Side-chain replacements in a minibinder for a GFA family protein

The target is a GFA family protein from Gammaproteobacteria: MIEKHIQAGGCLCGAIRYQISGPMRDVIACHCQQCQKSSGHHVAATRVAMTDFKLNQSTRLKWFHSSRSAKRGFCENCGSNLFWTKEDGSISIFAGTLDQPCGLRLSKHIFVEDKADYYDLTDNLPKFQKNG

The starting binder is an 85-residue miniprotein: QESLWDILQDAALQAKAQLDGNPDREDILRQYQIAMVRYVIDPNDFPTLYARVAAALGRHGRDDPLYARAQEALDKIEALDRAAQ

Predicted structure:
Amino acid sequence: MIEKHIQAGGCLCGAIRYQISGPMRDVIACHCQQCQKSSGHHVAATRVAMTDFKLNQSTRLKWFHSSRSAKRGFCENCGSNLFWTKEDGSISIFAGTLDQPCGLRLSKHIFVEDKADYYDLTDNLPKFQKNG
Amino acid sequence: QESLWDILQDAALQAKAQLDGNPDREDILRQYQIAMVRYVIDPNDFPTLYARVAAALGRHGRDDPLYARAQEALDKIEALDRAAQ
Repeated sequence: MIEKHIQAGGCLCGAIRYQISGPMRDVIACHCQQCQKSSGHHVAATRVAMTDFKLNQSTRLKWFHSSRSAKRGFCENCGSNLFWTKEDGSISIFAGTLDQPCGLRLSKHIFVEDKADYYDLTDNLPKFQKNG
Repeated sequence: QESLWDILQDAALQAKAQLDGNPDREDILRQYQIAMVRYVIDPNDFPTLYARVAAALGRHGRDDPLYARAQEALDKIEALDRAAQ
């Protein structure tokens, strides 16, 4: 029997903990301005269906409404950024909040047209000016 | 006692198991999944939670096993709303 895999994660201080019980999309690096401002650099995220996601601890979880459709979840205690969603039945999870090992690989870069000037993308991954 | 989250997740998983390309089941699953996202964002947004589950309920016949599950979720939302007043 193939053992069911549960991937856990959380914020820096431990006040927010979650688990994932299903397929996770490969990691996408997003270089848009909102990702830059919210993280201090850029974000890298996986995505799961809500049927495969569960918050185990969430009392410190707050949401910033970054646009009409988009919400960004963060820990009010430690400041960790964890989640992005546009309320479409899925949730994006910032890969740095996953407990390691997570078994995921970075697969592509999106919104490269907005990338900050202080770094270069030197890998051979696909790079898209907007949402690829 | 079963939480609203547990009821929503179970209903969503049952709808997912019955998809088989059926547009009504796809919409039912989507409504539950959006309700679950909304619950994570604001667990006290009872009007939005109610509306999403009611939309899913309206796609069931009374002999559908998921009909009772959707009604149970609506009853739970109403109870939580009353307790929060």

Every structure and binding outcome here comes from computation rather than experiment.

Q: The binder's Ala12, on helix 1, grazes target Thr51. On helix 2, Ile34 rests against target Asp88, and Ile41 against target Trp63, Lys71 and Glu87. With A12H/I34T/I41L, would the binder hold on more firmly?

A: No, it is predicted to hold far less firmly, with no reliable binding pose. None of the three replacements can be singled out, and the starting sequence remains the working design.

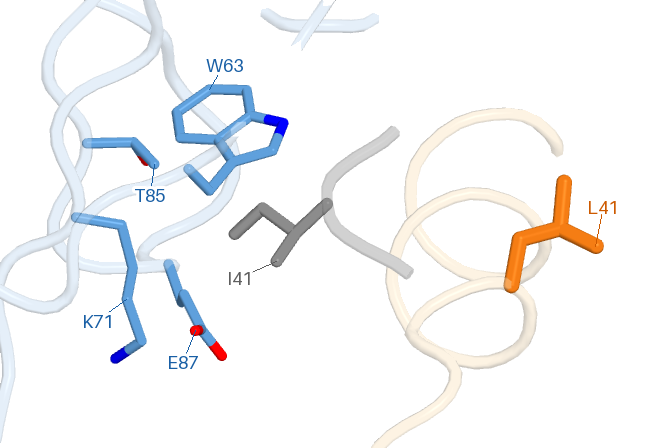
I41L overlaid on the starting pose near target Trp63, Lys71, Thr85 and Glu87, with the old side chain gray, the new one orange and the target blue. Each close-up shows one of several predicted models, with close polar atoms joined by dashes; only those that persist from model to model count as bonds in the text.

Q: I41V alone shortens the side chain lying against target Trp63, Lys71 and Glu87. How does that change binding?

A: It erodes predicted binding, leaves the pose uncertain and is dropped. Valine keeps isoleucine's branching but has one carbon fewer, which may thin the packing in this version of the binder.

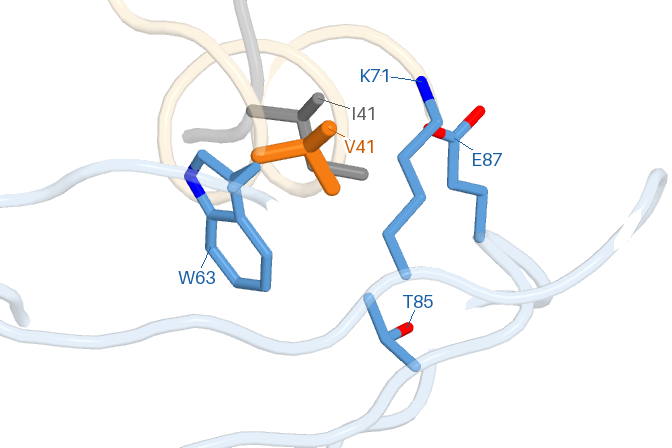
I41V beside target Trp63, Lys71, Thr85 and Glu87.

Q: Is the interaction likely to be reinforced by A12R, where the binder's alanine only brushes target Thr51?

A: No, it is likely undermined, and severely. No convincing complex emerges, so Ala12 stays. A long, charged side chain may be hard to accommodate so near the target.

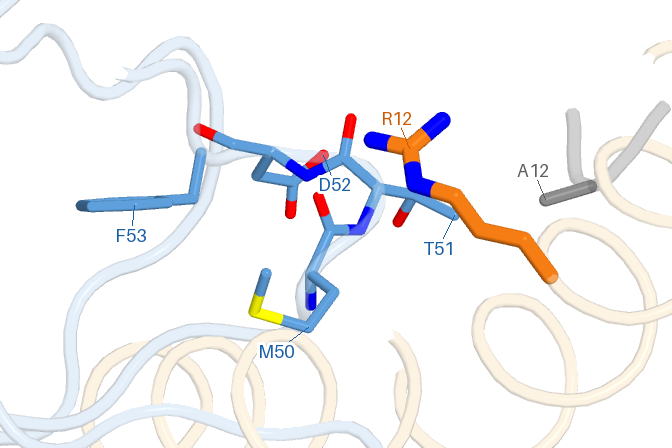
A12R overlaid on the starting pose near target Met50, Thr51, Asp52 and Phe53.

Q: If we swap in I41R, changing the isoleucine that meets target Trp63, Lys71 and Glu87, does the binder hold on differently?

A: Yes, it loses much of its predicted hold, and its placement becomes unreliable. Arginine could in principle pair with target Glu87, but it would also bring positive charge toward target Lys71 and probably suits the tryptophan contact less well.

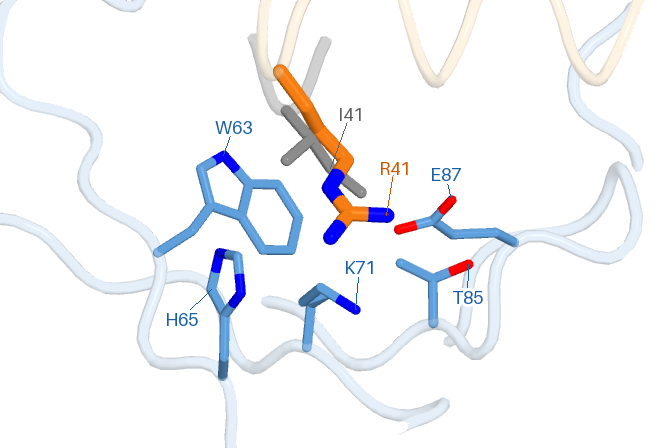
I41R overlaid on the starting pose near target Trp63, His65, Lys71 and Glu87.

Q: The binder's Ile34 leans on Asp88, in a target loop. Would I34V give a firmer grip?

A: No, the predicted grip is weaker and the pose is in doubt. Isoleucine's extra carbon may be needed to reach the loop, and Ile34 is retained.

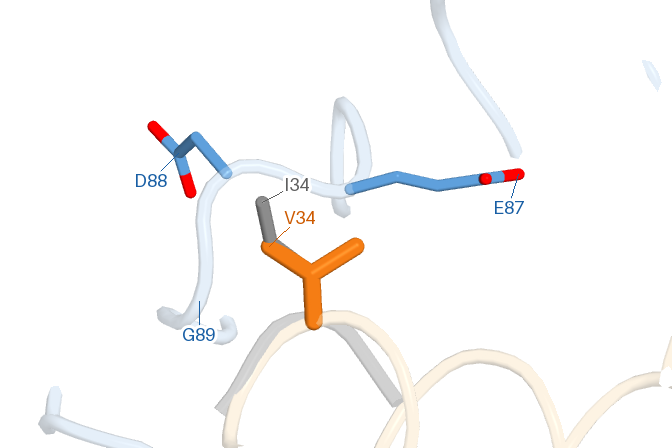
I34V overlaid on the starting pose near target Glu87, Asp88 and Gly89.

Q: I41F puts an aromatic ring where isoleucine contacts target Trp63, Lys71 and Glu87. What happens to binding?

A: Predicted binding erodes sharply, with no dependable pose. A ring beside a tryptophan can be favorable, but this one may be too bulky for the space. The working design is unchanged.

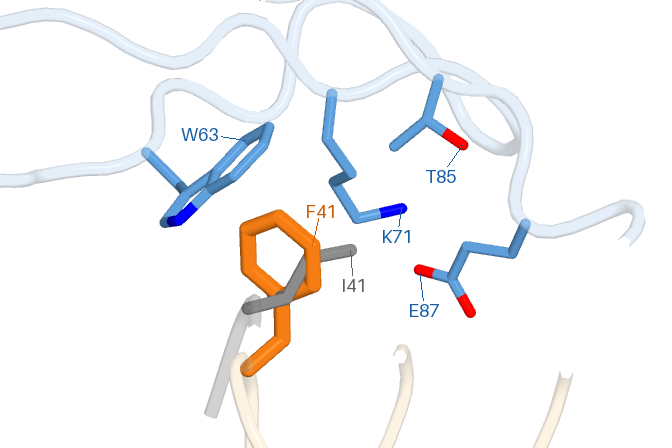
I41F overlaid on the starting pose near target Trp63, Lys71, Thr85 and Glu87.

Q: The binder's Arg30, on helix 2, has no lasting contact with the target. Is R30K likely to reinforce the interaction?

A: Yes, it is likely reinforced, and R30K enters the working design. Lys30 forms a hydrogen bond to the backbone of target Asp88. Both side chains are positive, so the gain plausibly comes from how lysine's compact amino group fits against the loop.

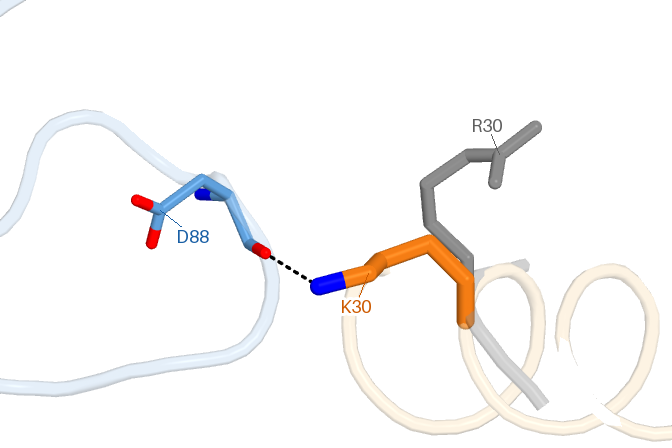
R30K beside target Asp88.

Q: The binder's Lys16, on helix 1, skims target Thr51 and Asp52. On helix 2, Met36 touches target Met50, and Val37 nestles among target Met50, Thr85, Glu87 and Gly89. Does K16L/M36V/V37L alter the hold?

A: Yes, the modelled hold is far weaker, with no trustworthy pose. Two residues against target Met50 change shape together, which could spoil the fit, but this mutant cannot apportion blame. It is discarded.

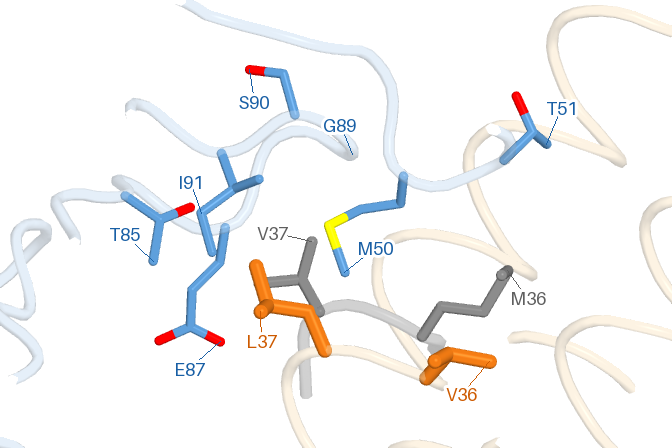
V37L and M36V overlaid on the working design's pose near target Met50, Thr51, Thr85, Glu87 and Gly89.

Q: The binder's Ala12 and Leu13 lightly touch target Thr51, while Lys30 bonds to the backbone of target Asp88. Would A12M/L13V/K30A bind more firmly?

A: No, far less firmly in the prediction, which finds no reliable pose. Alanine cannot make lysine's side-chain hydrogen bond and methionine may crowd position 12, though neither effect is isolated. All three are set aside.

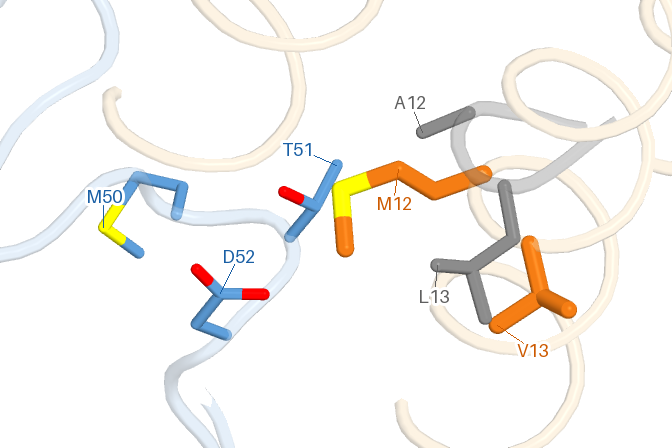
L13V and A12M overlaid on the working design's pose near target Met50, Thr51 and Asp52.

Q: The binder's Val37 sits among target Met50, Thr85, Glu87 and Gly89. What does V37L do by itself?

A: It greatly erodes predicted binding and leaves no credible pose. One added carbon and a shifted branch point are enough, suggesting a snug site that fits valine. Val37 stays.

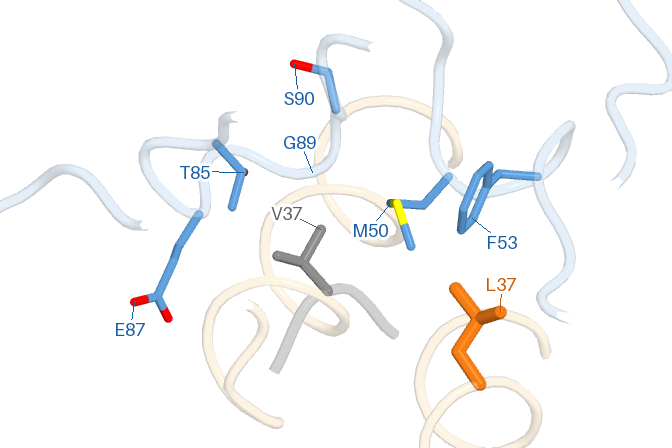
V37L overlaid on the working design's pose near target Met50, Thr85, Glu87 and Gly89.

Q: The binder's Leu13 grazes target Thr51, and Ile34 contacts target Asp88. Val40, on helix 2, lies against target Leu55 and Trp63, with a backbone hydrogen bond to the latter. Is L13Q/I34E/V40D likely to reinforce the interaction?

A: No, it is likely undermined by a wide margin, and the pose is unresolved. Glu34 would face an acidic loop and Asp40 a hydrophobic patch. Either could be costly, and the mutant is not kept.

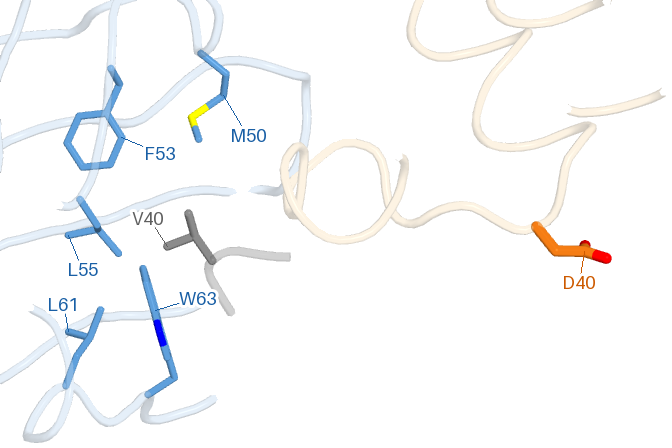
V40D overlaid on the working design's pose near target Met50, Phe53, Leu55 and Trp63.

Q: The binder's Leu29, on helix 2, brushes target Thr51. Ile41 now contacts target Trp63, Lys71, Thr85 and Glu87, while Asp81, on helix 4, makes no regular contact. If we swap in L29Y/I41V/D81E, does the hold change?

A: Yes, it is predicted to hold better, and all three replacements carry forward. Tyr29 grazes target Ala49 and Thr51, Val41 keeps target Trp63 and Glu87, and Glu81 stays clear of the interface. The binder's Gln33 trades packing on target Met50 for a hydrogen bond to its backbone, Met36 gains target Thr51, and Arg38 no longer sits close to the like charge of target Lys71. These shifts may explain the gain. Since I41V alone fared worse earlier, its effect may depend on context, or the other replacements may outweigh it.

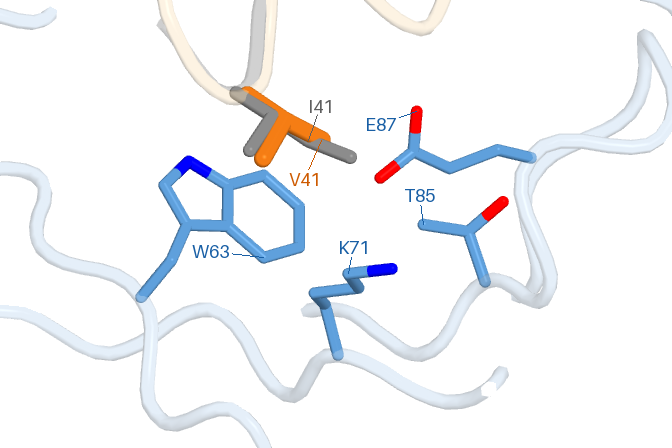
I41V beside target Trp63, Lys71, Thr85 and Glu87.

Q: The binder's Lys30 and Ile34 now both rest on target Asp88, and Arg38, also on helix 2, forms a salt bridge with target Glu87. Would K30H/I34Y/R38H hold more firmly?

A: No, the computed hold is much weaker and the pose uncertain, so the mutant is dropped. Histidine is mostly neutral, so two positive charges facing an acidic loop would largely vanish. Tyrosine's bulk could also contribute.

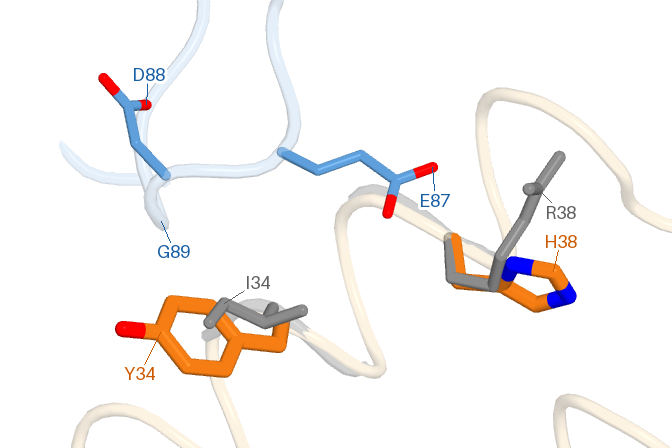
I34Y and R38H beside target Glu87, Asp88 and Gly89.

Q: The binder's Trp5, on helix 1, lies against target Met50. How does W5Y affect binding?

A: It boosts predicted binding and joins the working design. Tyr5 packs against target Met50 and Lys54 and hydrogen-bonds to the backbone of target Met50 and Phe53. Meanwhile, the binder's Tyr29 settles onto target Thr51 as Leu13 eases off it. Tyrosine probably helps by keeping an aromatic ring while adding a hydroxyl that reaches the backbone.

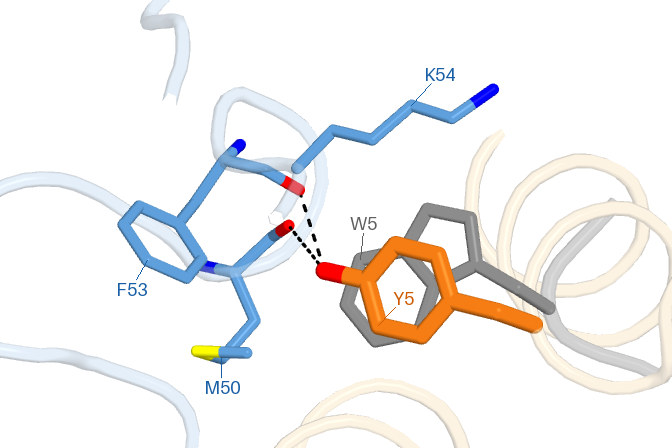
W5Y beside target Met50, Phe53 and Lys54.

Q: On helix 1, the binder's Tyr5 bonds to the backbone of target Met50 and Phe53, Asp6 forms a salt bridge with target Lys54, and Ala12 skims target Thr51. Is Y5S/D6Y/A12N likely to reinforce the interaction?

A: No, it is likely undermined badly, with no dependable pose. Serine is probably too short to stand in for tyrosine, and position 6 loses the charge behind its salt bridge. The effects cannot be separated, and none of the replacements is kept.

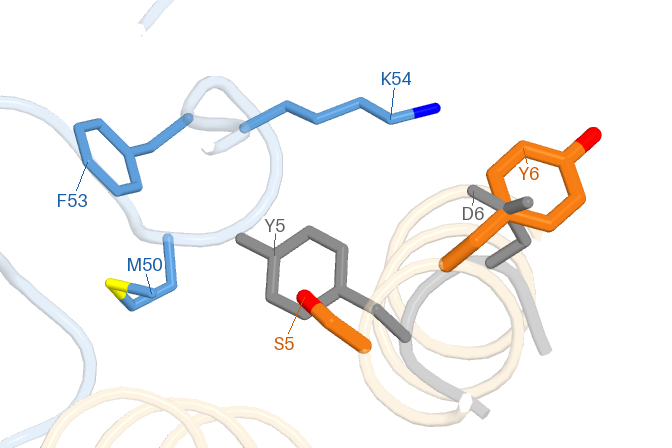
Y5S and D6Y overlaid on the working design's pose near target Met50, Phe53 and Lys54.

Q: The binder's Tyr29 rests on target Thr51. Ile34 packs against target Asp88, which Lys30 now only brushes. Does Y29W/K30L/I34L change the hold?

A: Yes, much of the predicted hold is lost, along with any clear pose. A larger ring, a missing charge or altered branching could each be responsible. The working design stands.

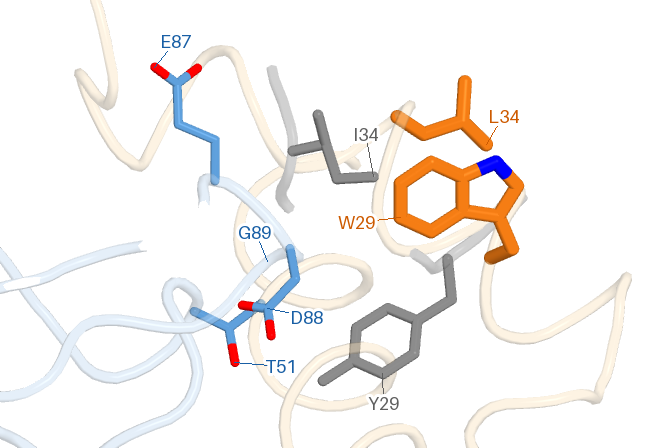
I34L and Y29W overlaid on the working design's pose near target Thr51, Glu87, Asp88 and Gly89.

Q: The binder's Leu13 grazes target Thr51, Tyr29 presses on it, and Val37 contacts target Met50, Thr85 and Glu87. Would L13Q/Y29G/V37I grip more firmly?

A: No, it is predicted to grip far less firmly, with no reliable placement, and is discarded. Glycine removes the ring and tends to destabilize helices, while isoleucine may overfill position 37, as leucine seemed to.

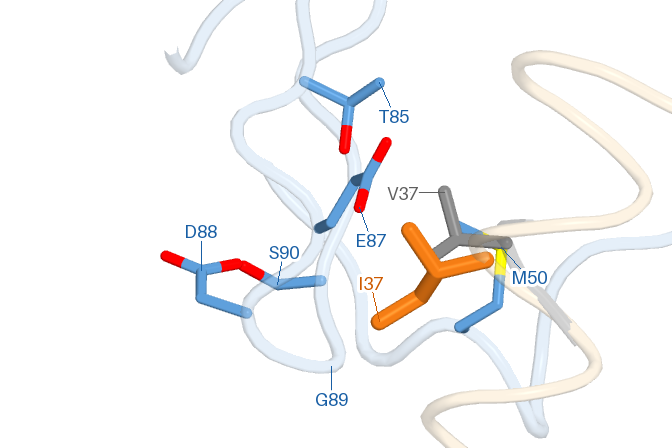
V37I beside target Met50, Thr85, Glu87 and Gly89.

Q: The binder's Ala35, on helix 2, and Pro47 and Ala56, on helix 3, have no persistent target contacts. What does A35V/P47K/A56I do to binding?

A: It boosts predicted binding, and all three enter the working design. The new side chains make no lasting target contact either, but the binder's Leu13 regains its packing on target Thr51, and Gln33 on target Met50. The helices may have shifted subtly, though the contacts do not reveal which replacement matters.

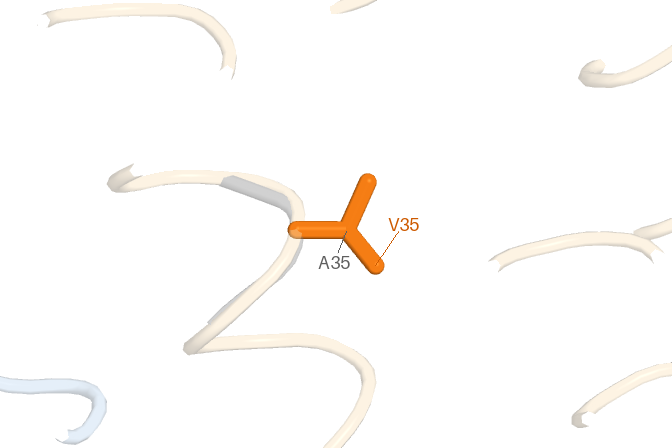
A35V, with no target residue close enough to be drawn.

Q: The binder's Tyr5 now packs against target Met50, Phe53 and Lys54, with hydrogen bonds to the backbone of the first two. Is Y5L likely to reinforce the interaction?

A: No, it is likely undermined substantially. Leu5 makes no lasting contact, and the binder's Asp6 loses its salt bridge to target Lys54. Lys30 settles onto target Asp88, and Val41 exchanges target Glu87 for Lys71. A hydrophobic side chain without the ring and hydroxyl appears insufficient, so Tyr5 stays.

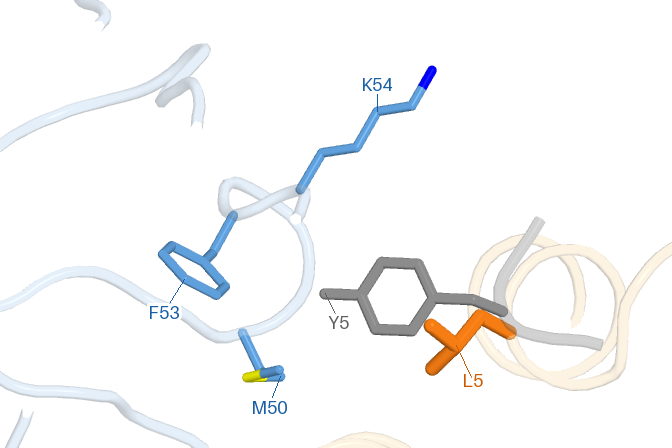
Y5L beside target Met50, Phe53 and Lys54.

The best design overall carries W5Y/L29Y/R30K/A35V/I41V/P47K/A56I/D81E. It is predicted to bind far better than the starting binder, with a confidently modelled interface.

Its sequence is: QESLYDILQDAALQAKAQLDGNPDREDIYKQYQIVMVRYVVDPNDFKTLYARVAAILGRHGRDDPLYARAQEALDKIEALERAAQ

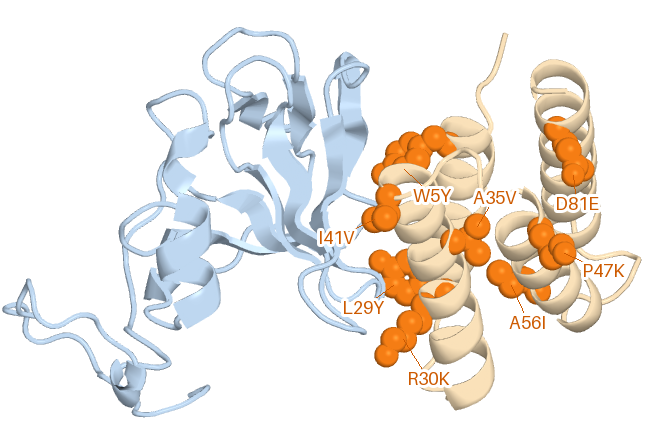
The final complex, with the target pale blue, the binder pale orange and side chains that differ from the start as orange spheres.

The predictions favor a binder that surrounds target Met50 and Thr51 using helices 1 and 2. Tyrosine suits binder position 5, offering both packing and hydrogen bonds to the target backbone, with Asp6 beside it pairing with target Lys54. The binder's Gln9 and Gln33 bond to the backbone of target Thr51 and Met50, respectively, while Leu13, Tyr29 and Met36 pack around target Thr51.

Along helix 2, the predictions favor closely fitting aliphatic side chains: Ile34 against target Asp88, Val37 among target Met50, Thr85 and Glu87, and Val40 and Val41 against target Trp63. Isoleucine also serves at 41, where valine advanced only alongside other replacements. Facing the target's acidic loop, the binder's Arg38 pairs with target Glu87, and lysine is preferred to arginine at 30, although its hydrogen bond does not persist in the final model.

The clearest things to avoid, each predicted to weaken binding by itself, are leucine at binder position 5 or 37, arginine at 12, valine at 34, and arginine or phenylalanine at 41. Acidic residues at 34 and 40 also look unfavorable, but they were tried only in combination.